# Substitutions in a nanobody directed at Pseudomonas regulator of ribonuclease activity B

A tryptophan on a β-strand was the landmark of the site on the target, regulator of ribonuclease activity B from Pseudomonas. Around it lay strands bearing acidic and hydrophobic side chains, a helix and a loop. All structures here were modelled, and every effect on binding is a prediction drawn from them, not a measurement.

Target sequence: MAILEDLMNQVPTDIDVLISLDAQGDNFNTQRDVDFVFYAKALHQGEAAVGFINDFRFGTAKLETVSEEQHRILVTIHSQITQEVILCLSGYMACLARLFDLDYDGWGCIAQRPT

Starting nanobody: QWQLVESGGGLVQAGGSLRLSCTASGFTFDINLMGWYRQTAGNEREWVAWILIGGTTNYADSVKGRFTISRDNAKNTVYLQMNSLKPEDTAVYYCAATLYYYSGRNPPAYWGQGTPVTVSS

Residues are numbered sequentially along each chain, not by an antibody scheme. The starting design, which served as the first running best, engaged the target through its third binding loop, CDR3.

(1) The substitution Phe29 to Met altered a CDR1 residue that only grazed target Ile110. The variant was predicted to bind worse than the starting design and was dropped. It could not be placed reliably on the target, and so marginal a contact does not explain the loss. The ring may instead have supported the fold of CDR1.

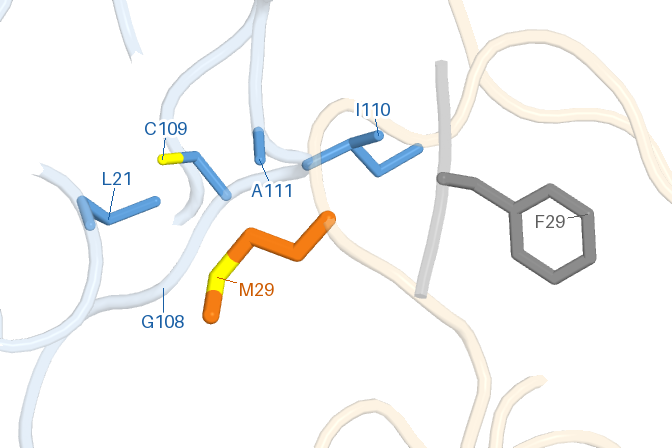
Phe29 to Met, overlaid on the earlier pose, with the old side chain in gray, the new one in orange and target residues, including Cys109 and Ile110, in blue. Dashes in these pictures mark polar contacts in a single prediction; the text goes by what most predictions agree on, which may be fewer bonds.

(2) In CDR3, Tyr102 to Met replaced a residue that lay against target Val37, Asp105, Gly106 and Trp107 and hydrogen-bonded to Asp105. Predicted binding was about the same, and the tyrosine stayed. The pose was uncertain, but a long hydrophobic side chain may cover much of the same surface without needing a hydroxyl.

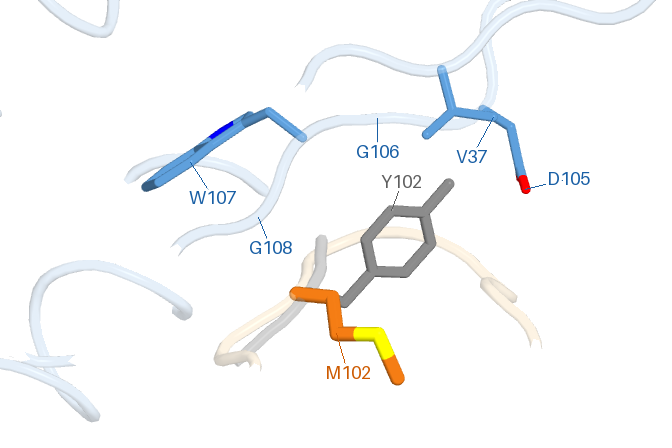
Tyr102 to Met, beside target Val37, Asp105 and Trp107.

(3) Binder Ser103 rested on target Trp107 and made two hydrogen bonds to its backbone, one from its own main chain. Ser103 to Gly was predicted to weaken binding and was not kept. No dependable pose emerged; plausibly, glycine gave up the hydroxyl's bond and loosened the loop.

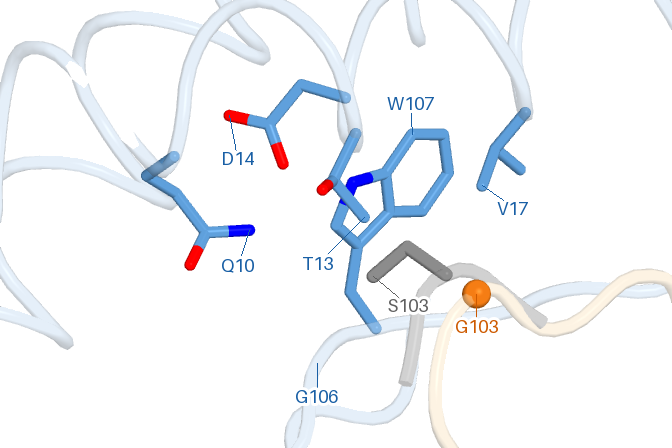
Ser103 to Gly, with target Thr13, Val17 and Trp107.

(4) Tyr101 to Ile changed a binder residue that contacted target Ser20, Leu21 and Gln24 on the helix, as well as Ala111, and shared a main-chain hydrogen bond with Cys109. This variant was predicted to bind worse, leaving the running best unchanged. Its placement was unresolved, but a side chain that branches next to the backbone may fit poorly where the two main chains meet.

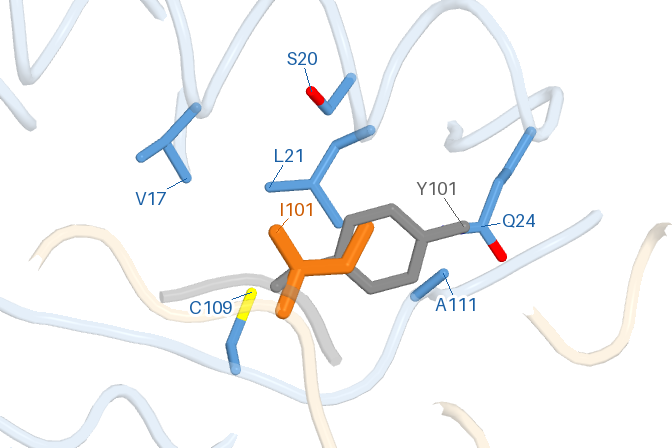
Tyr101 to Ile, among target Ser20, Leu21, Gln24 and Cys109.

(5) Tyr102 to Ser removed the binder ring that covered target Val37 and Asp105 through Trp107. Weaker binding was predicted, and the tyrosine was retained. No new contacts could be assigned with confidence. Since methionine had been tolerated, the position appeared to need hydrophobic bulk more than a hydroxyl.

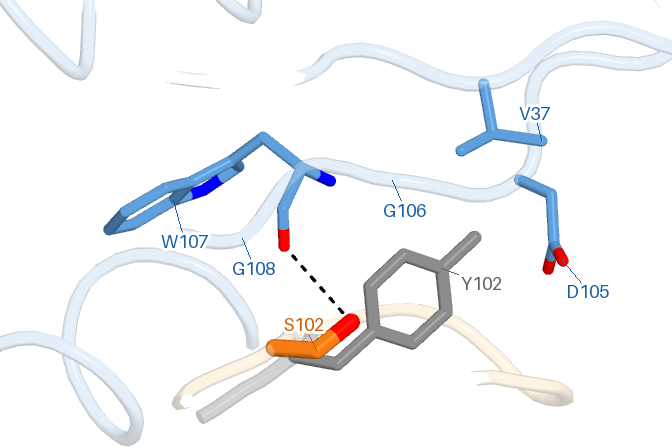
Tyr102 to Ser, beside target Val37, Asp105 and Trp107.

(6) Ser103 to Tyr put a ring where the binder's serine had bonded to the backbone of target Trp107. The substitution was predicted to weaken binding and was discarded. The model settled on no clear pose. Tyrosine's hydroxyl probably lay too far out to replace that of serine, and its ring may have crowded the site.

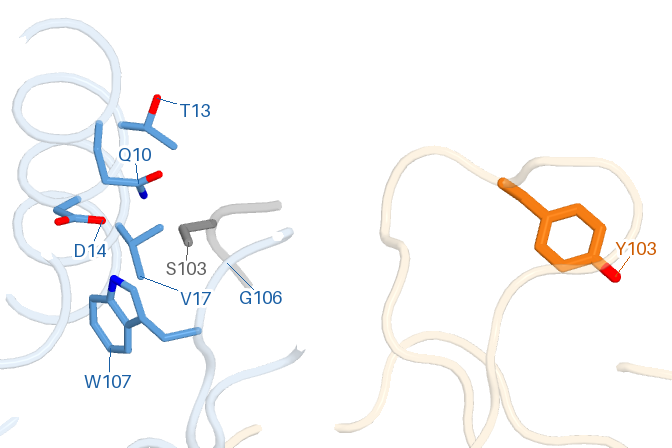
Ser103 to Tyr, overlaid on the earlier pose, with target Thr13, Val17 and Trp107.

(7) This variant combined Asn58 to Arg in CDR2 with Leu99 to Asp in CDR3. The asparagine had no consistent target contact, while the leucine brushed target Asp35, Gly108, Cys109 and Ile110. The pair was predicted to strengthen binding greatly, and the variant became the running best. The pose shifted, with Arg58 lightly touching target Thr13 and Asp99 settling against target Ile110. Binder Tyr100 gained packing and a hydrogen bond with target Asp35. Binder Pro108 left target Val37, and framework Glu44 approached the like-charged target Glu69. A better-seated CDR3 may have outweighed those costs, but neither substitution was tested alone, so neither can be given the credit.

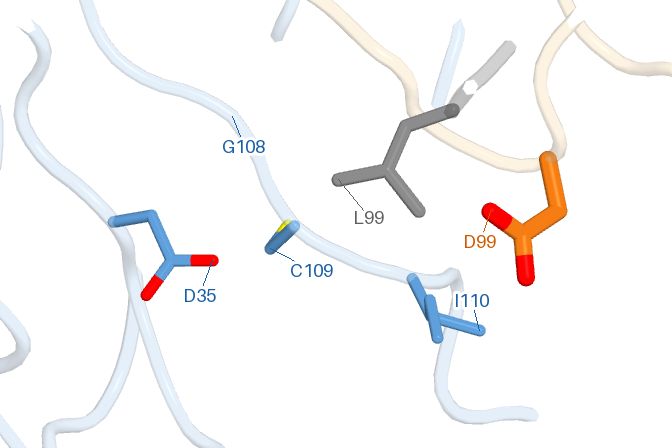
Leu99 to Asp, with target Asp35, Gly108, Cys109 and Ile110.

(8) On the new running best, Ser103 to Ile replaced the serine that was doubly hydrogen-bonded to target Trp107. The variant was predicted to bind far worse and was set aside. Isoleucine lost both bonds and lay instead against Thr13, Asp16 and Val17 of the target helix, while binder Tyr102 lost its packing with target Asp105 and Gly106. The new packing apparently could not make up for a small polar residue bonded to the strand.

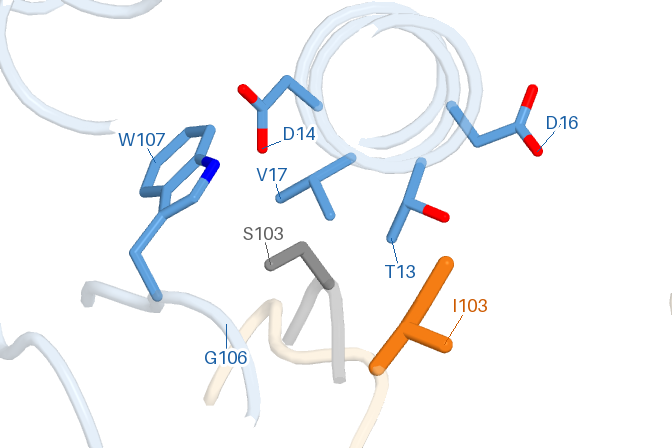
Ser103 to Ile, with target Thr13, Asp16, Val17 and Trp107.

(9) Tyr101 to Pro altered the binder residue that bridged the target helix and the backbone of target Cys109. Predicted binding fell sharply, so the running best stood. No reliable pose was obtained. Proline lacks an amide hydrogen and restricts the backbone, and either property could have disrupted the pairing with Cys109.

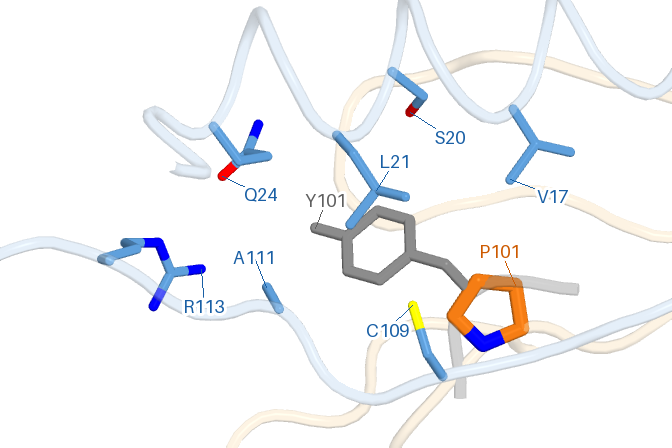
Tyr101 to Pro, overlaid on the earlier pose, with target Leu21, Gln24 and Cys109.

(10) Asp30 to Glu in CDR1 was paired with Asn106 to His in CDR3. The aspartate had no stable partner; the asparagine lay against target Tyr39 and bonded through its backbone to target Tyr39 and Asp105. Binding was predicted to be essentially unchanged, and neither substitution was carried forward. Glu30 formed a salt bridge with target Arg113, and binder Glu44 moved away from target Glu69. His106 preserved the earlier contacts, probably because main-chain bonds depend little on the side chain. The salt bridge may have been too exposed to add much.

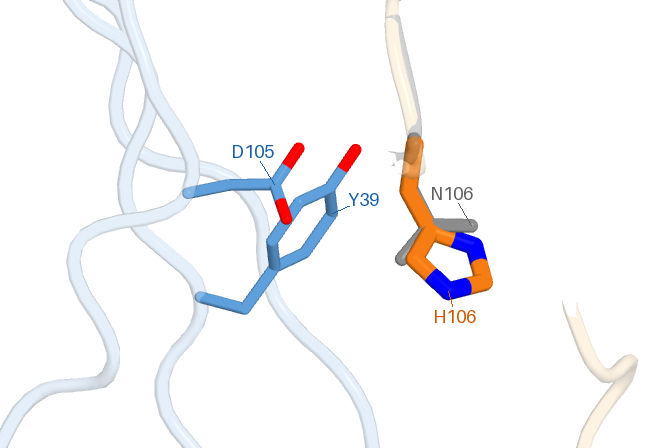
Asn106 to His, beside target Tyr39 and Asp105.

(11) Binder Asp99 sat against target Ile110. Asp99 to Pro was predicted to weaken binding greatly and was rejected. Proline kept that contact, and binder Asp30 gained a salt bridge with target Arg113. Farther along CDR3, however, Asn106 lost its bond to target Tyr39 and Pro108 left target Arg72. A rigid residue near the start of the loop may have displaced its other end.

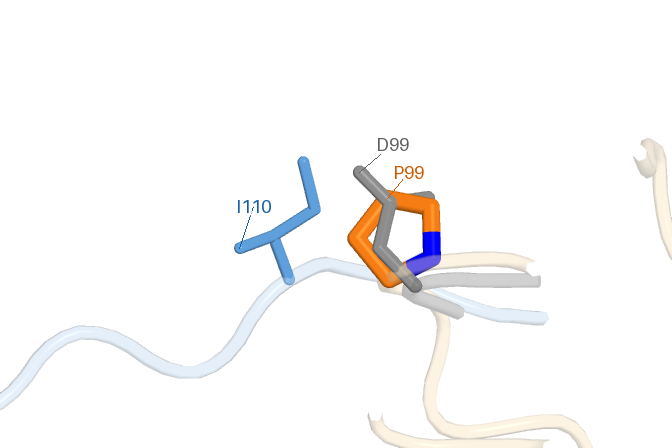
Asp99 to Pro, beside target Ile110.

(12) Gly104 to His and Pro108 to Phe were made together in CDR3. The glycine had skimmed target Asp105 and Gly106, and the proline had rested on target Arg72. Much weaker binding was predicted, and both were discarded. The pose was indeterminate. Either larger side chain could have distorted the loop, and their effects could not be separated.

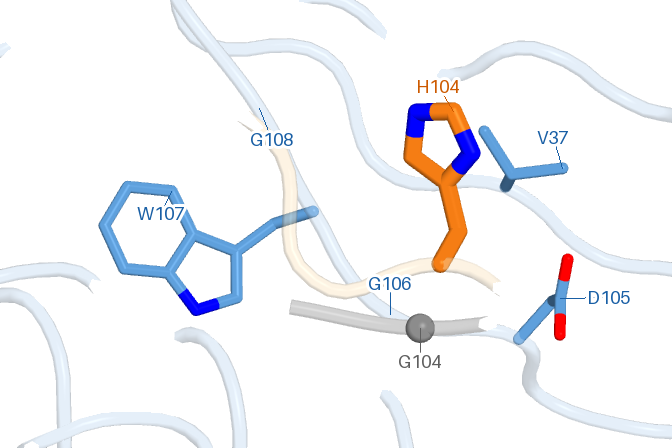
Gly104 to His, with target Val37, Asp105, Gly106 and Trp107.

(13) Gly104 to Arg changed only the binder glycine that lightly touched target Asp105 and Gly106. This variant was predicted to bind far worse than the running best and was dropped. It gave no trustworthy pose, despite adding a positive charge near an aspartate. The loop probably needed glycine's small size or unusual backbone angles here.

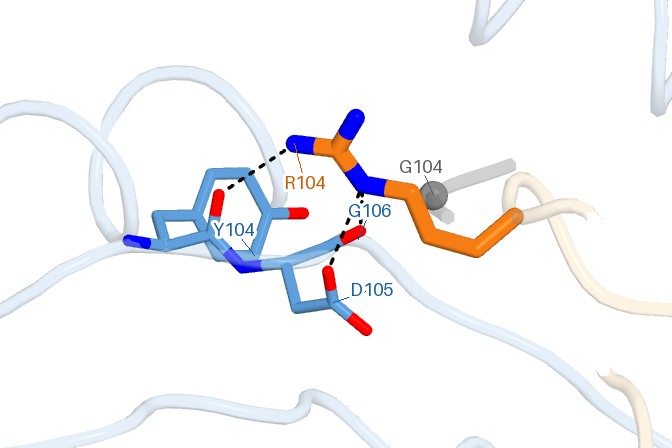
Gly104 to Arg, with target Tyr104, Asp105 and Gly106.

(14) Tyr101 to Ala removed the binder ring that contacted target Ser20, Leu21, Gln24 and Ala111. The variant was predicted to bind better and became the running best. Alanine kept the packing with Leu21 and the main-chain bond to target Cys109, while binder Asn32 gained a hydrogen bond to Gln24. The methyl group may have let CDR1 reach the helix without the backbone constraints of isoleucine or proline.

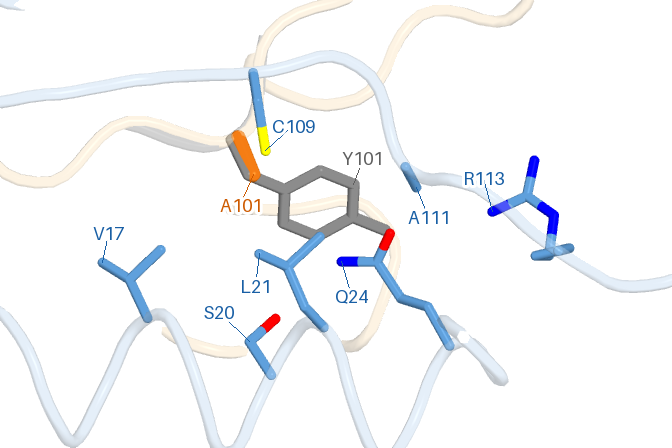
Tyr101 to Ala, among target Ser20, Leu21, Gln24 and Cys109.

(15) Tyr100 to Ile replaced a binder residue that lay against target Asp35 and Gly108 and hydrogen-bonded to the former. The prediction showed little change in binding, and the tyrosine was kept. Isoleucine contacted target Gly108 and Cys109, so added packing may have offset the lost bond.

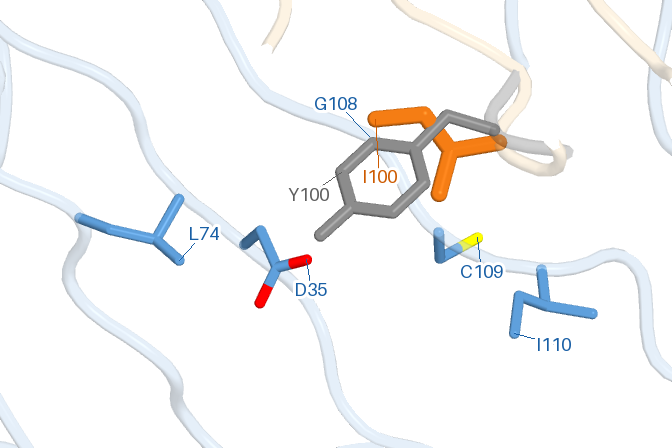
Tyr100 to Ile, with target Asp35, Gly108 and Cys109.

(16) In CDR2, Gly54 to Tyr enlarged a residue that had only a glancing contact with target Gln24. The variant was predicted to bind about as well as the running best and was not adopted. The ring lay against target Ala23 and Gln24, perhaps too far toward the rim of the site to matter.

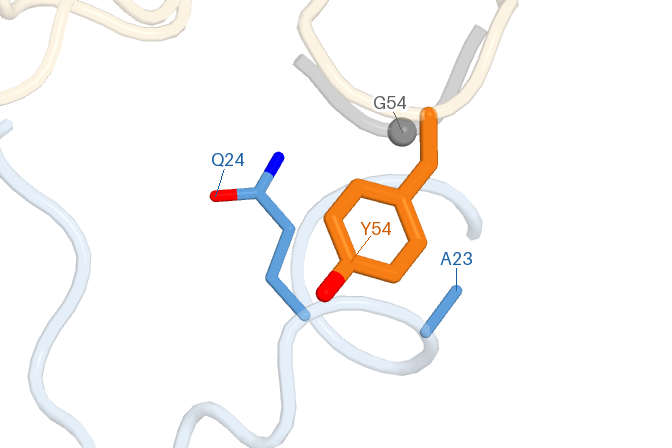
Gly54 to Tyr, beside target Ala23 and Gln24.

The best design overall was variant 14, which carried Asn58 to Arg, Leu99 to Asp and Tyr101 to Ala. It was predicted to bind far better than the starting design, and its interface was modelled with confidence.

Final sequence: QWQLVESGGGLVQAGGSLRLSCTASGFTFDINLMGWYRQTAGNEREWVAWILIGGTTRYADSVKGRFTISRDNAKNTVYLQMNSLKPEDTAVYYCAATDYAYSGRNPPAYWGQGTPVTVSS

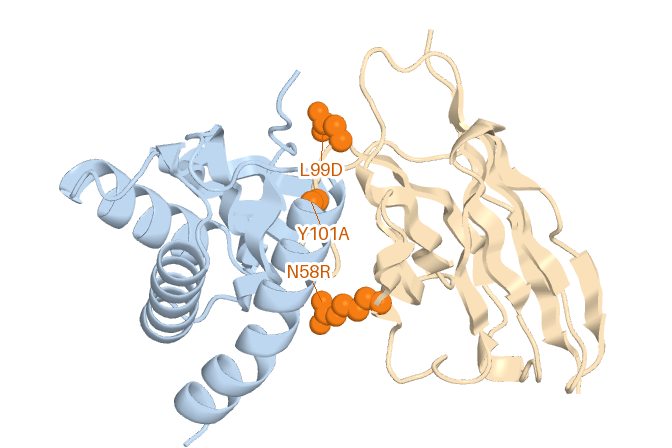
The final complex, with the target in pale blue, the binder in pale orange and the side chains that differ from the start as orange spheres.

For this target, the predictions favored a CDR3 that paired its backbone with the strand bearing target Trp107 and Cys109. On the binder, they preferred a small alanine at 101 against target Leu21, hydrophobic bulk at 102 over target Val37 (tyrosine or methionine), serine at 103 to bond with the target backbone, and glycine at 104. Arg58 and Asp99 were favored as a pair, and position 100 accepted tyrosine or isoleucine. Variants that added a peripheral salt bridge or ring brought no predicted gain. The predictions argued against proline at 99 or 101, isoleucine at 101, serine at 102, glycine or bulky residues at 103, arginine at 104, His104 combined with Phe108, and methionine in place of Phe29.